Designing a minibinder for YtxJ

The target is the bacillithiol system redox-active protein YtxJ from Bacteroidota.

Target sequence: MIQINWKELNTEANLPEIIAQSFSGPCLIFKHSTRCSISKTALSRLERTWHQIPQPPTAYYLDLLQNRVASNAVAEQFSVQHESPQVLLIHNGGCSYHASHSQINAADLAEQLQNLLEVKQQLN

Starting binder: QSEEEKIRRLIRAAAKAIAKMVKVRRALAEHHHHHHEAERAEQRLKNLIKLYRLLLRLLRRHEKHHQ

Predicted starting complex, target first:
Amino acid sequence: MIQINWKELNTEANLPEIIAQSFSGPCLIFKHSTRCSISKTALSRLERTWHQIPQPPTAYYLDLLQNRVASNAVAEQFSVQHESPQVLLIHNGGCSYHASHSQINAADLAEQLQNLLEVKQQLN
Amino acid sequence: QSEEEKIRRLIRAAAKAIAKMVKVRRALAEHHHHHHEAERAEQRLKNLIKLYRLLLRLLRRHEKHHQ
């Protein structure tokens, strides 16, 4: 069983490091409601299928029951309407992809991550 | 190191990145057929400015607790 190395996103003050790191490589934010069966199913499916992602992003776990302020800050900072469960891919300081509920799956994430790595334009 | 020091380091880094992207945006504006690169540069600059503003808000909040 492959285990995702979850980092915590608990406060608004955690966002700057995530945003800064996203300029070096994509970051994933997973909004999870620990008492919701749909959210539990999404988490379990993501963990079981994580191996399908060749170069997995740094993954951040946001517990929605405990961290309402952080959840609101994510929605505001990236201009993505809050949903539960929800994943966001953060790259170069912005949200490049998001999915919610039953649409959360590793195969779609792997495709989006591959598209980010294949960017032809090099501004560096 | 303190949380304030960490915030200030990120502010300086964001400011440097913003300055660099302003120069990149200016250079791309001089070459009109670089439309896609100009769009990516503008979006990256907007995202850096949002990060910078977030950091300033957090620093102000932190300083109020130490007055």
């Amino acid at each position: 069983m492959i285990q995702i190395n979850w980092k915590e996103l608990n406060t608004e003050a955690n966002l700057p490091e995530i945003i800064a790191q996203s300029f070096s490589g994509p970051c994933l934010i997973f909004k999870h409601s620990t008492r919701c069966s749909i959210s539990k199913t999404a988490l379990s499916r993501l963990e079981r299928t994580w191996h399908q992602i060749p170069q997995p992003p740094t993954a951040y776990y946001l517990d929605l029951l405990q961290n309402r302020v952080a959840s609101n800050a994510v929605a505001e900072q990236f201009s993505v309407q809050h949903e539960s469960p929800q994943v966001l891919l953060i790259h170069n300081g912005g949200c490049s992809y998001h999915a919610s509920h039953s649409q959360i799956n590793a195969a779609d994430l792997a495709e989006q991550l591959q598209n980010l790595l294949e960017v032809k334009q090099q501004l560096n | 190191q303190s949380e304030e020091e960490k915030i200030r380091r990120l502010i300086r880094a964001a400011a440097k990145a913003i300055a660099k992207m302003v120069k990149v945006r200016r250079a791309l504006a001089e070459h009109h057929h670089h439309h896609h690169e100009a769009e990516r540069a503008e979006q990256r600059l907007k995202n850096l400015i949002k990060l910078y503003r977030l950091l300033l808000r957090l620093l102000r909040r932190h300083e109020k607790h130490h007055q």

All structures and binding outcomes here are computed predictions, not measurements.

1. Problem: How should L10Y/N47S rank against the starting design in predicted binding? Solution: Below it. The binder's Asn47 hydrogen-bonds to the backbone of target Asn92 and rests on Gly93; the shorter serine gives up both, forming a backbone hydrogen bond with target Gln77 instead. Binder Tyr10 adds target Glu17 to its Pro16 contact, but binder Arg44 leaves target Phe23 and binder Leu54 leaves Pro16. Either mutation could be responsible, and the starting design remains the incumbent.

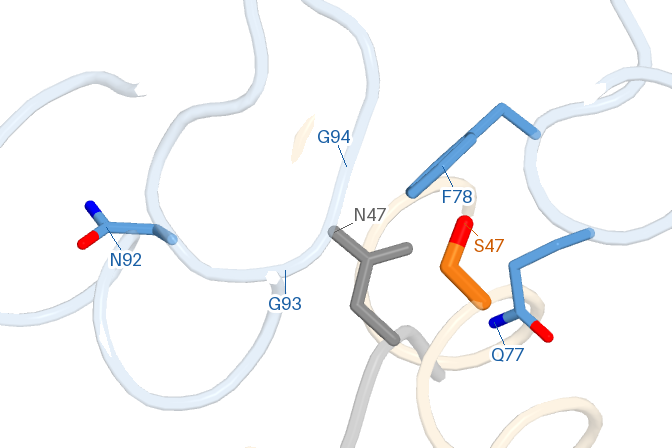
N47S near target Gln77, Asn92 and Gly93, with the old side chain gray, the new one orange and target residues blue. Only one of the repeated predictions is pictured each time, with dashes for its possible hydrogen bonds; the text counts only contacts that most of the models share.

2. Problem: Which direction does predicted binding move with K6R/E37A/R40H/L51Y? Solution: Nowhere; it stays about flat. Binder Tyr51 keeps leucine's packing on target Pro16 and Ile19 and adds a hydrogen bond to the Pro16 backbone. Binder His40 reaches target Val119 and Leu123, while positions 6 and 37 still only graze the target. The added contacts bring no net gain, so the incumbent stays.

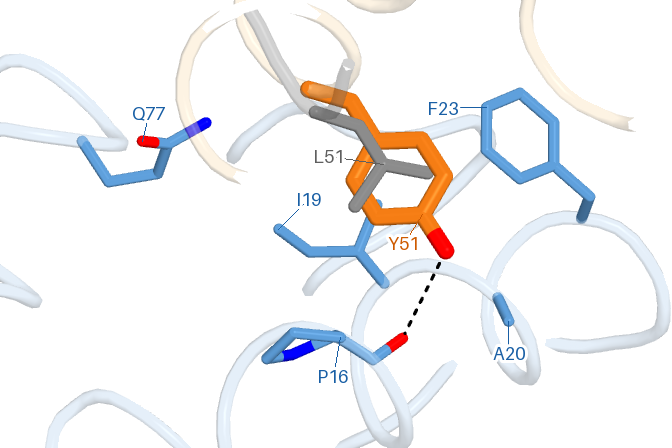
L51Y beside target Pro16, Ile19 and Ala20.

3. Problem: Would ordering R44K/N47D/L48F/L58F give me a better binder than I have now? Solution: No, the prediction is a far worse one, with no reliable bound arrangement. In the incumbent, Arg44 and Leu48 rest on target Phe23, and Leu58 on target Glu12, Ala13 and Pro16. Binder Asp47 lacks asparagine's hydrogen-bond donor, and the phenylalanines may crowd their sites, but these effects cannot be separated.

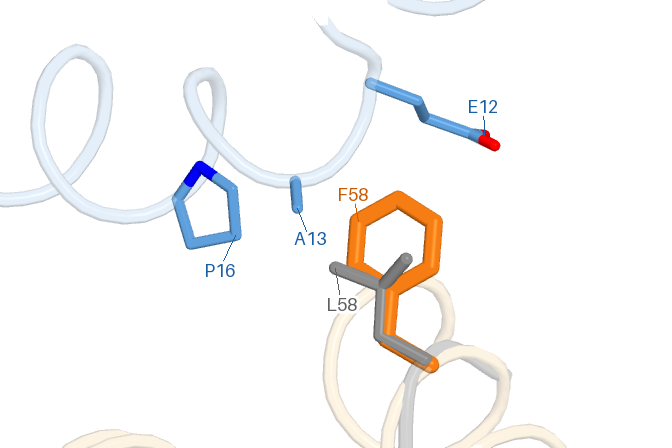
L58F overlaid on the earlier design's pose, near target Glu12, Ala13 and Pro16.

4. Problem: Can I order R40N/K50Y/L51I/L58H without worrying about losing binding? Solution: No, predicted binding drops sharply, and the binder's placement becomes uncertain. Binder Lys50 normally hydrogen-bonds to the backbone of target Gln77, which a rigid tyrosine may be unable to do. Branched Ile51 and polar His58 also alter the binder's packing around target Pro16. Any of these could contribute.

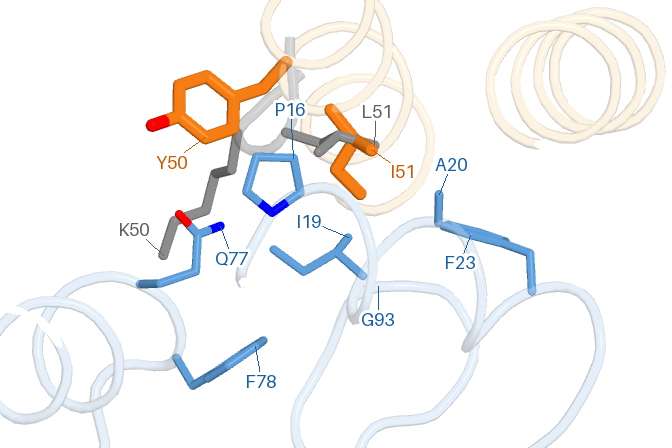
L51I and K50Y with target Pro16, Ile19 and Gln77.

5. Problem: Would L51K/R61K be preferred over the incumbent for engaging the target? Solution: No, the incumbent is predicted to bind far better, and the variant cannot be placed with confidence. Binder Leu51 covers nonpolar target Pro16 and Ile19, where a lysine's charge would probably be costly to bury. Binder Lys61 retains the charge that pairs Arg61 with target Glu12, making L51K the likelier culprit.

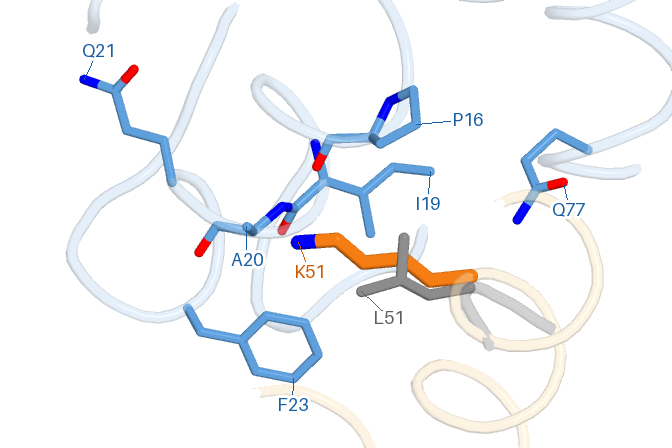
L51K overlaid on the earlier design's pose, near target Pro16 and Ile19.

6. Problem: Suppose A41F/N47M/K50Q/L51I were introduced into the binder. What would happen to its binding? Solution: It is predicted to weaken greatly, with no dependable complex emerging. Binder Met47 cannot reproduce asparagine's hydrogen bond to target Asn92, and binder Gln50 removes a positive charge beside the backbone of target Gln77. L51I is shared with variant 4, though never tested alone. The incumbent stays.

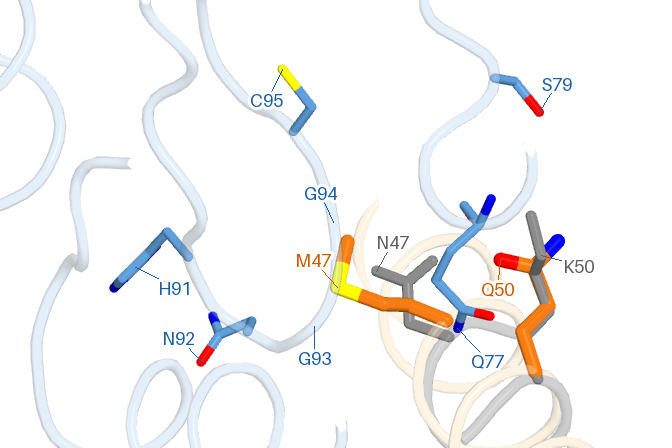
K50Q and N47M overlaid on the earlier design's pose, near target Gln77, Asn92 and Gly93.

7. Problem: How should L51F/L54F rank against the incumbent in predicted binding? Solution: Above it. Binder Phe51 keeps target Pro16 and Ile19 and extends to Ala20. Binder Phe54 keeps target Glu12 and Pro16 and adds Leu15, Ile19 and Gln77. Elsewhere, binder Arg44 gains a hydrogen bond to target Asn92, while binder Leu58 leaves target Ala13. The larger rings probably cover this mostly nonpolar surface more fully than leucines do. The pair shares the credit, and this variant becomes the incumbent.

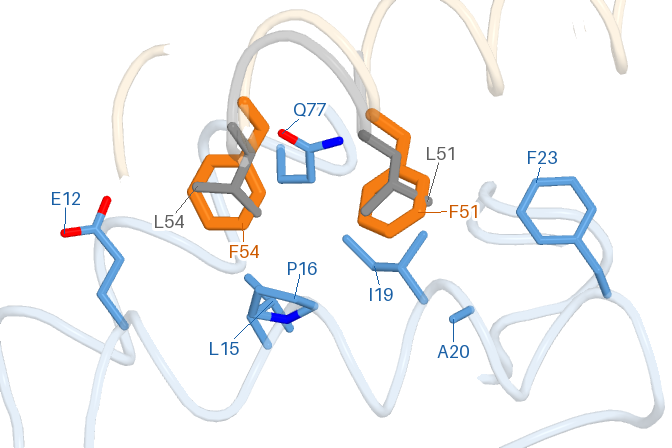
L54F and L51F with target Leu15, Pro16, Ile19 and Ala20.

8. Problem: Which direction does predicted binding move with E37Q/L48F/F51Y/R57Q? Solution: Steeply downward. Binder Tyr51 loses target Ala20, and binder Phe54 slips off target Ile19. Binder Phe48 still meets target Phe23, and positions 37 and 57 had little contact to lose. Tyrosine is tolerated at 51 in variant 2, so it may fit poorly beside the new rings, or another mutation may be responsible. The incumbent holds.

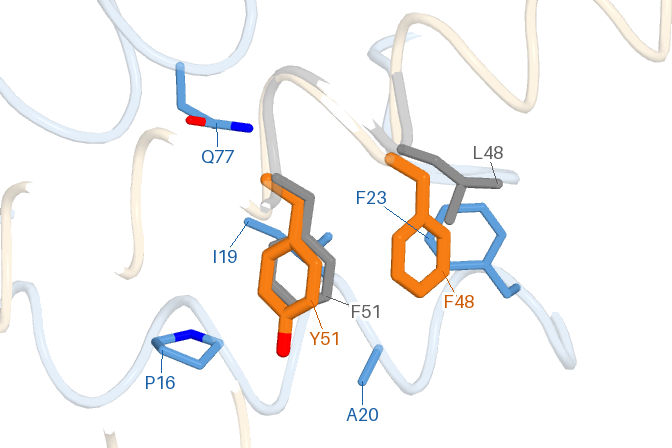
F51Y and L48F near target Pro16, Ile19, Ala20 and Phe23.

9. Problem: Would ordering A29K/A38I give me a better binder than I have now? Solution: No, the prediction is an equivalent binder. Neither position touches the target steadily before or after mutation, which probably explains the indifference. Neither change is kept.

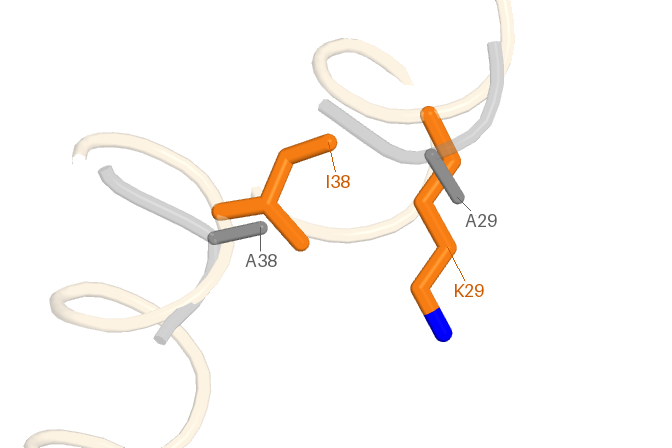
A29K and A38I, with no target residue close enough to draw.

10. Problem: Can I order R40D/R44E/F51K/R61Y without worrying about losing binding? Solution: No, predicted binding falls heavily. The binder adopts a different pose, with none of the mutated residues holding the target. Gone are its contacts from Arg40 to target Val119 and Leu123, from Arg44 to target Phe23 and Asn92, and from Arg61 to target Glu12. Lysine again puts a charge at the nonpolar site of binder position 51, though the charge reversals at 40 and 44 may also matter.

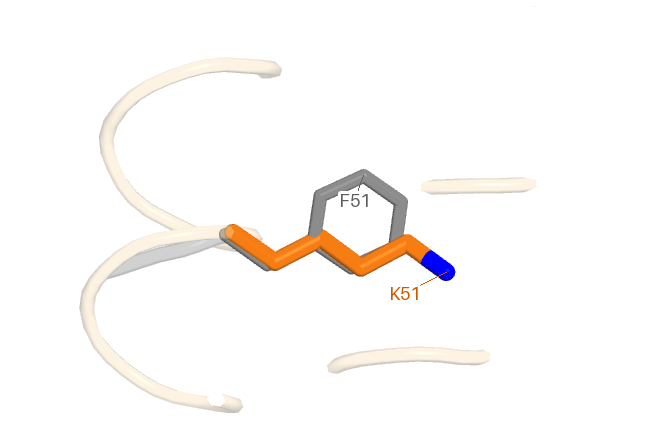
F51K with the old binder overlaid on the new pose, and no target residue close enough to draw.

11. Problem: Would K6M/M21Q/H36R/R61E be preferred over the incumbent for engaging the target? Solution: Yes, it is predicted to bind better. Binder Met6 packs on target Glu17, where lysine had no lasting contact; positions 21 and 36 remain off the interface. Binder Glu61 trades a salt bridge with target Glu12 for an unfavorable pairing of like charges, but binder Arg57 takes over the bridge, perhaps compensating. No single mutation can be credited, and all four enter the new incumbent.

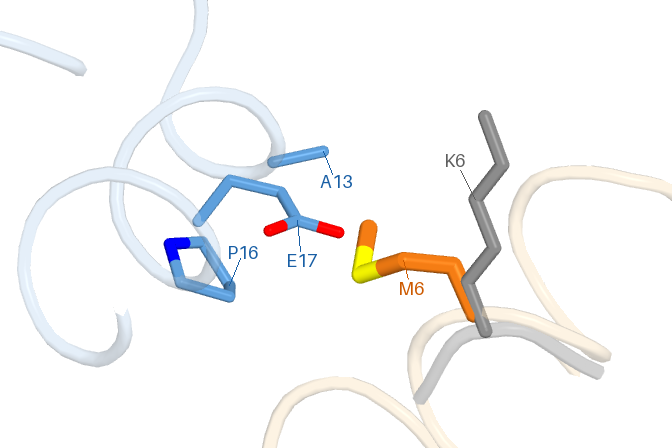
K6M beside target Ala13, Pro16 and Glu17.

12. Problem: Suppose E37A/R40V/F51H/H62Y were introduced into the binder. What would happen to its binding? Solution: It would be expected to weaken severely, with no trustworthy pose. Binder His51 is smaller and more polar than phenylalanine, so probably covers target Pro16, Ile19 and Ala20 less well. Shortening binder Glu37 and Arg40 may also forfeit their packing on target Leu123 and Val119, respectively. The incumbent stays.

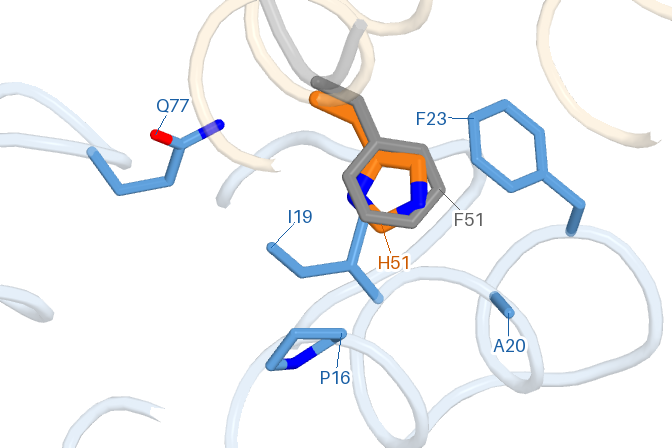
F51H overlaid on the earlier design's pose, near target Pro16, Ile19 and Ala20.

13. Problem: How should E3M/R44K/R57Y/L58Y rank against the incumbent in predicted binding? Solution: Far below it. Binder Tyr57 abandons the salt bridge to target Glu12, and binder Tyr58 swaps target Glu12 and Pro16 for Ala13. Binder Lys44 still touches target Phe23 and Asn92 but loses the hydrogen bond, while binder Met3 only brushes target Ala13. Binder Lys50 also loses hydrogen bonds to target Glu76 and Ser79, suggesting that the disturbance spreads along the helix.

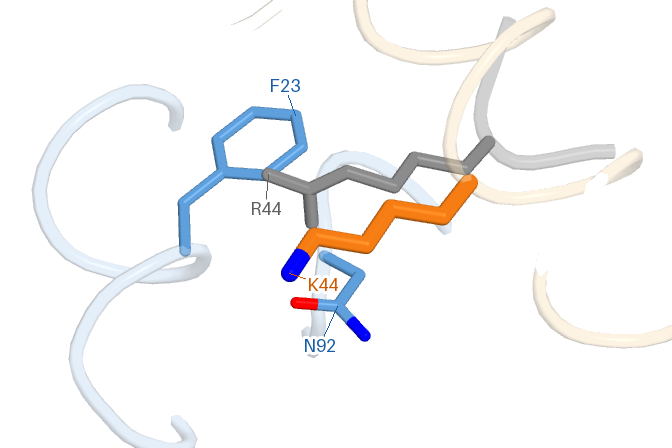
R44K with target Phe23 and Asn92.

14. Problem: Which direction does predicted binding move with E30R/K64R? Solution: It stays essentially level. Both binder positions lack stable target contacts with either side chain, so even the charge reversal at 30 appears to matter little. The incumbent is retained.

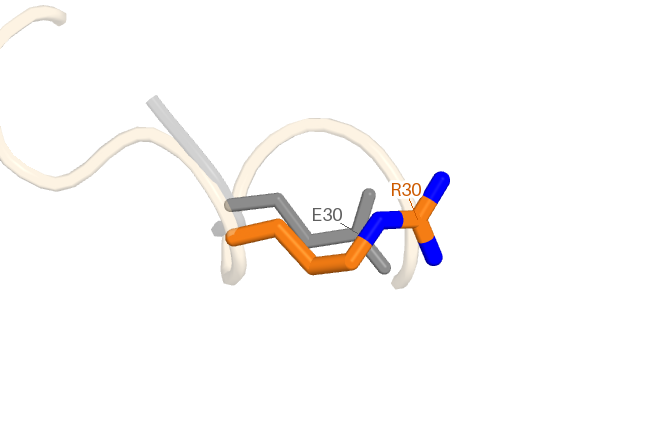
E30R, with no target residue close enough to draw.

15. Problem: Would ordering N47S/E61Q give me a better binder than I have now? Solution: No, it is predicted to be much worse, and its position on the target is unresolved. Binder Gln61 should relieve repulsion with target Glu12, so suspicion falls on N47S, which in variant 1 accompanies the loss of contacts with target Asn92 and Gly93. That remains an inference, since N47S is never tested alone.

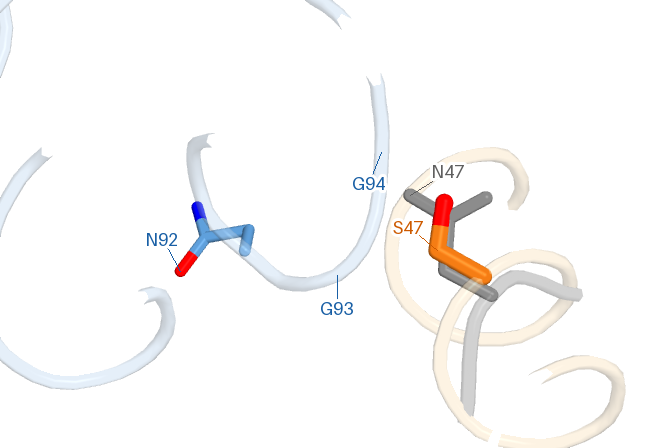
N47S overlaid on the earlier design's pose, near target Asn92, Gly93 and Gly94.

16. Problem: Can I order L10A/F54M without worrying about losing binding? Solution: No, a large drop is predicted. Binder Ala10 no longer reaches target Pro16, and the neighboring Glu3 and Met6 lose target Ala13 and Glu17. Binder Met54 retains most of phenylalanine's contacts but loses target Glu12. The binder's first helix seems to lose its hold, though the missing ring may contribute too.

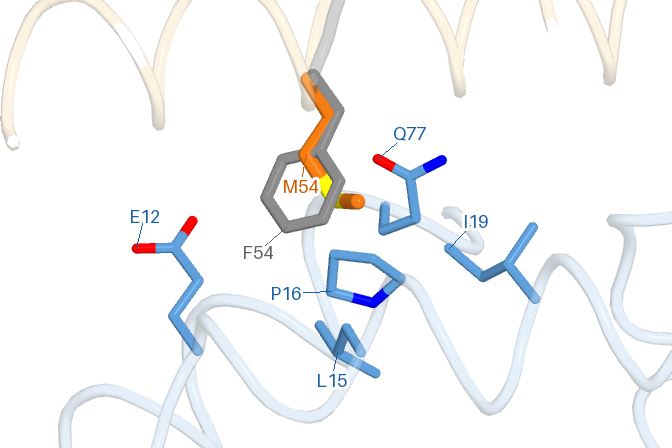
F54M with target Glu12, Leu15, Pro16, Ile19 and Gln77.

The best design overall is variant 11, which carries K6M/M21Q/H36R/L51F/L54F/R61E. It has a confidently modelled interface and is predicted to bind better than the start.

Final binder: QSEEEMIRRLIRAAAKAIAKQVKVRRALAEHHHHHREAERAEQRLKNLIKFYRFLLRLLREHEKHHQ

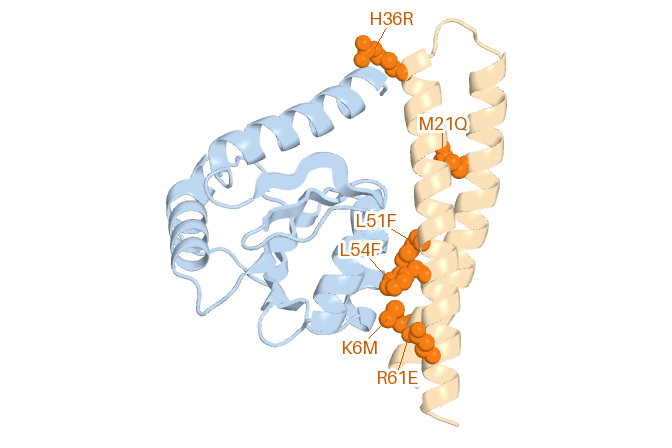
The final complex, with the target pale blue, the binder pale orange and side chains that differ from the start as orange spheres.

The predictions favor nonpolar coverage of the target helix around Pro16 and Ile19, using binder Phe51 and Phe54 flanked by Leu10, Leu55 and Leu58, with Met6 on target Glu17. Binder Leu48 and Arg44 cover target Phe23. They also favor well-placed polar groups: binder Arg44 and Asn47 hydrogen-bonding to target Asn92, binder Lys50 reaching target Glu76, Gln77 and Ser79, and binder Arg57 pairing with target Glu12.

Changes away from the interface make little predicted difference, and binder position 61 need not be positive. The predictions disfavor lysine, histidine or isoleucine at binder position 51, replacement of Asn47 or Lys50, rings at 48 or 58, and shrinking Leu10 and Phe54 together. Because every variant combines mutations, these warnings reflect patterns rather than isolated effects.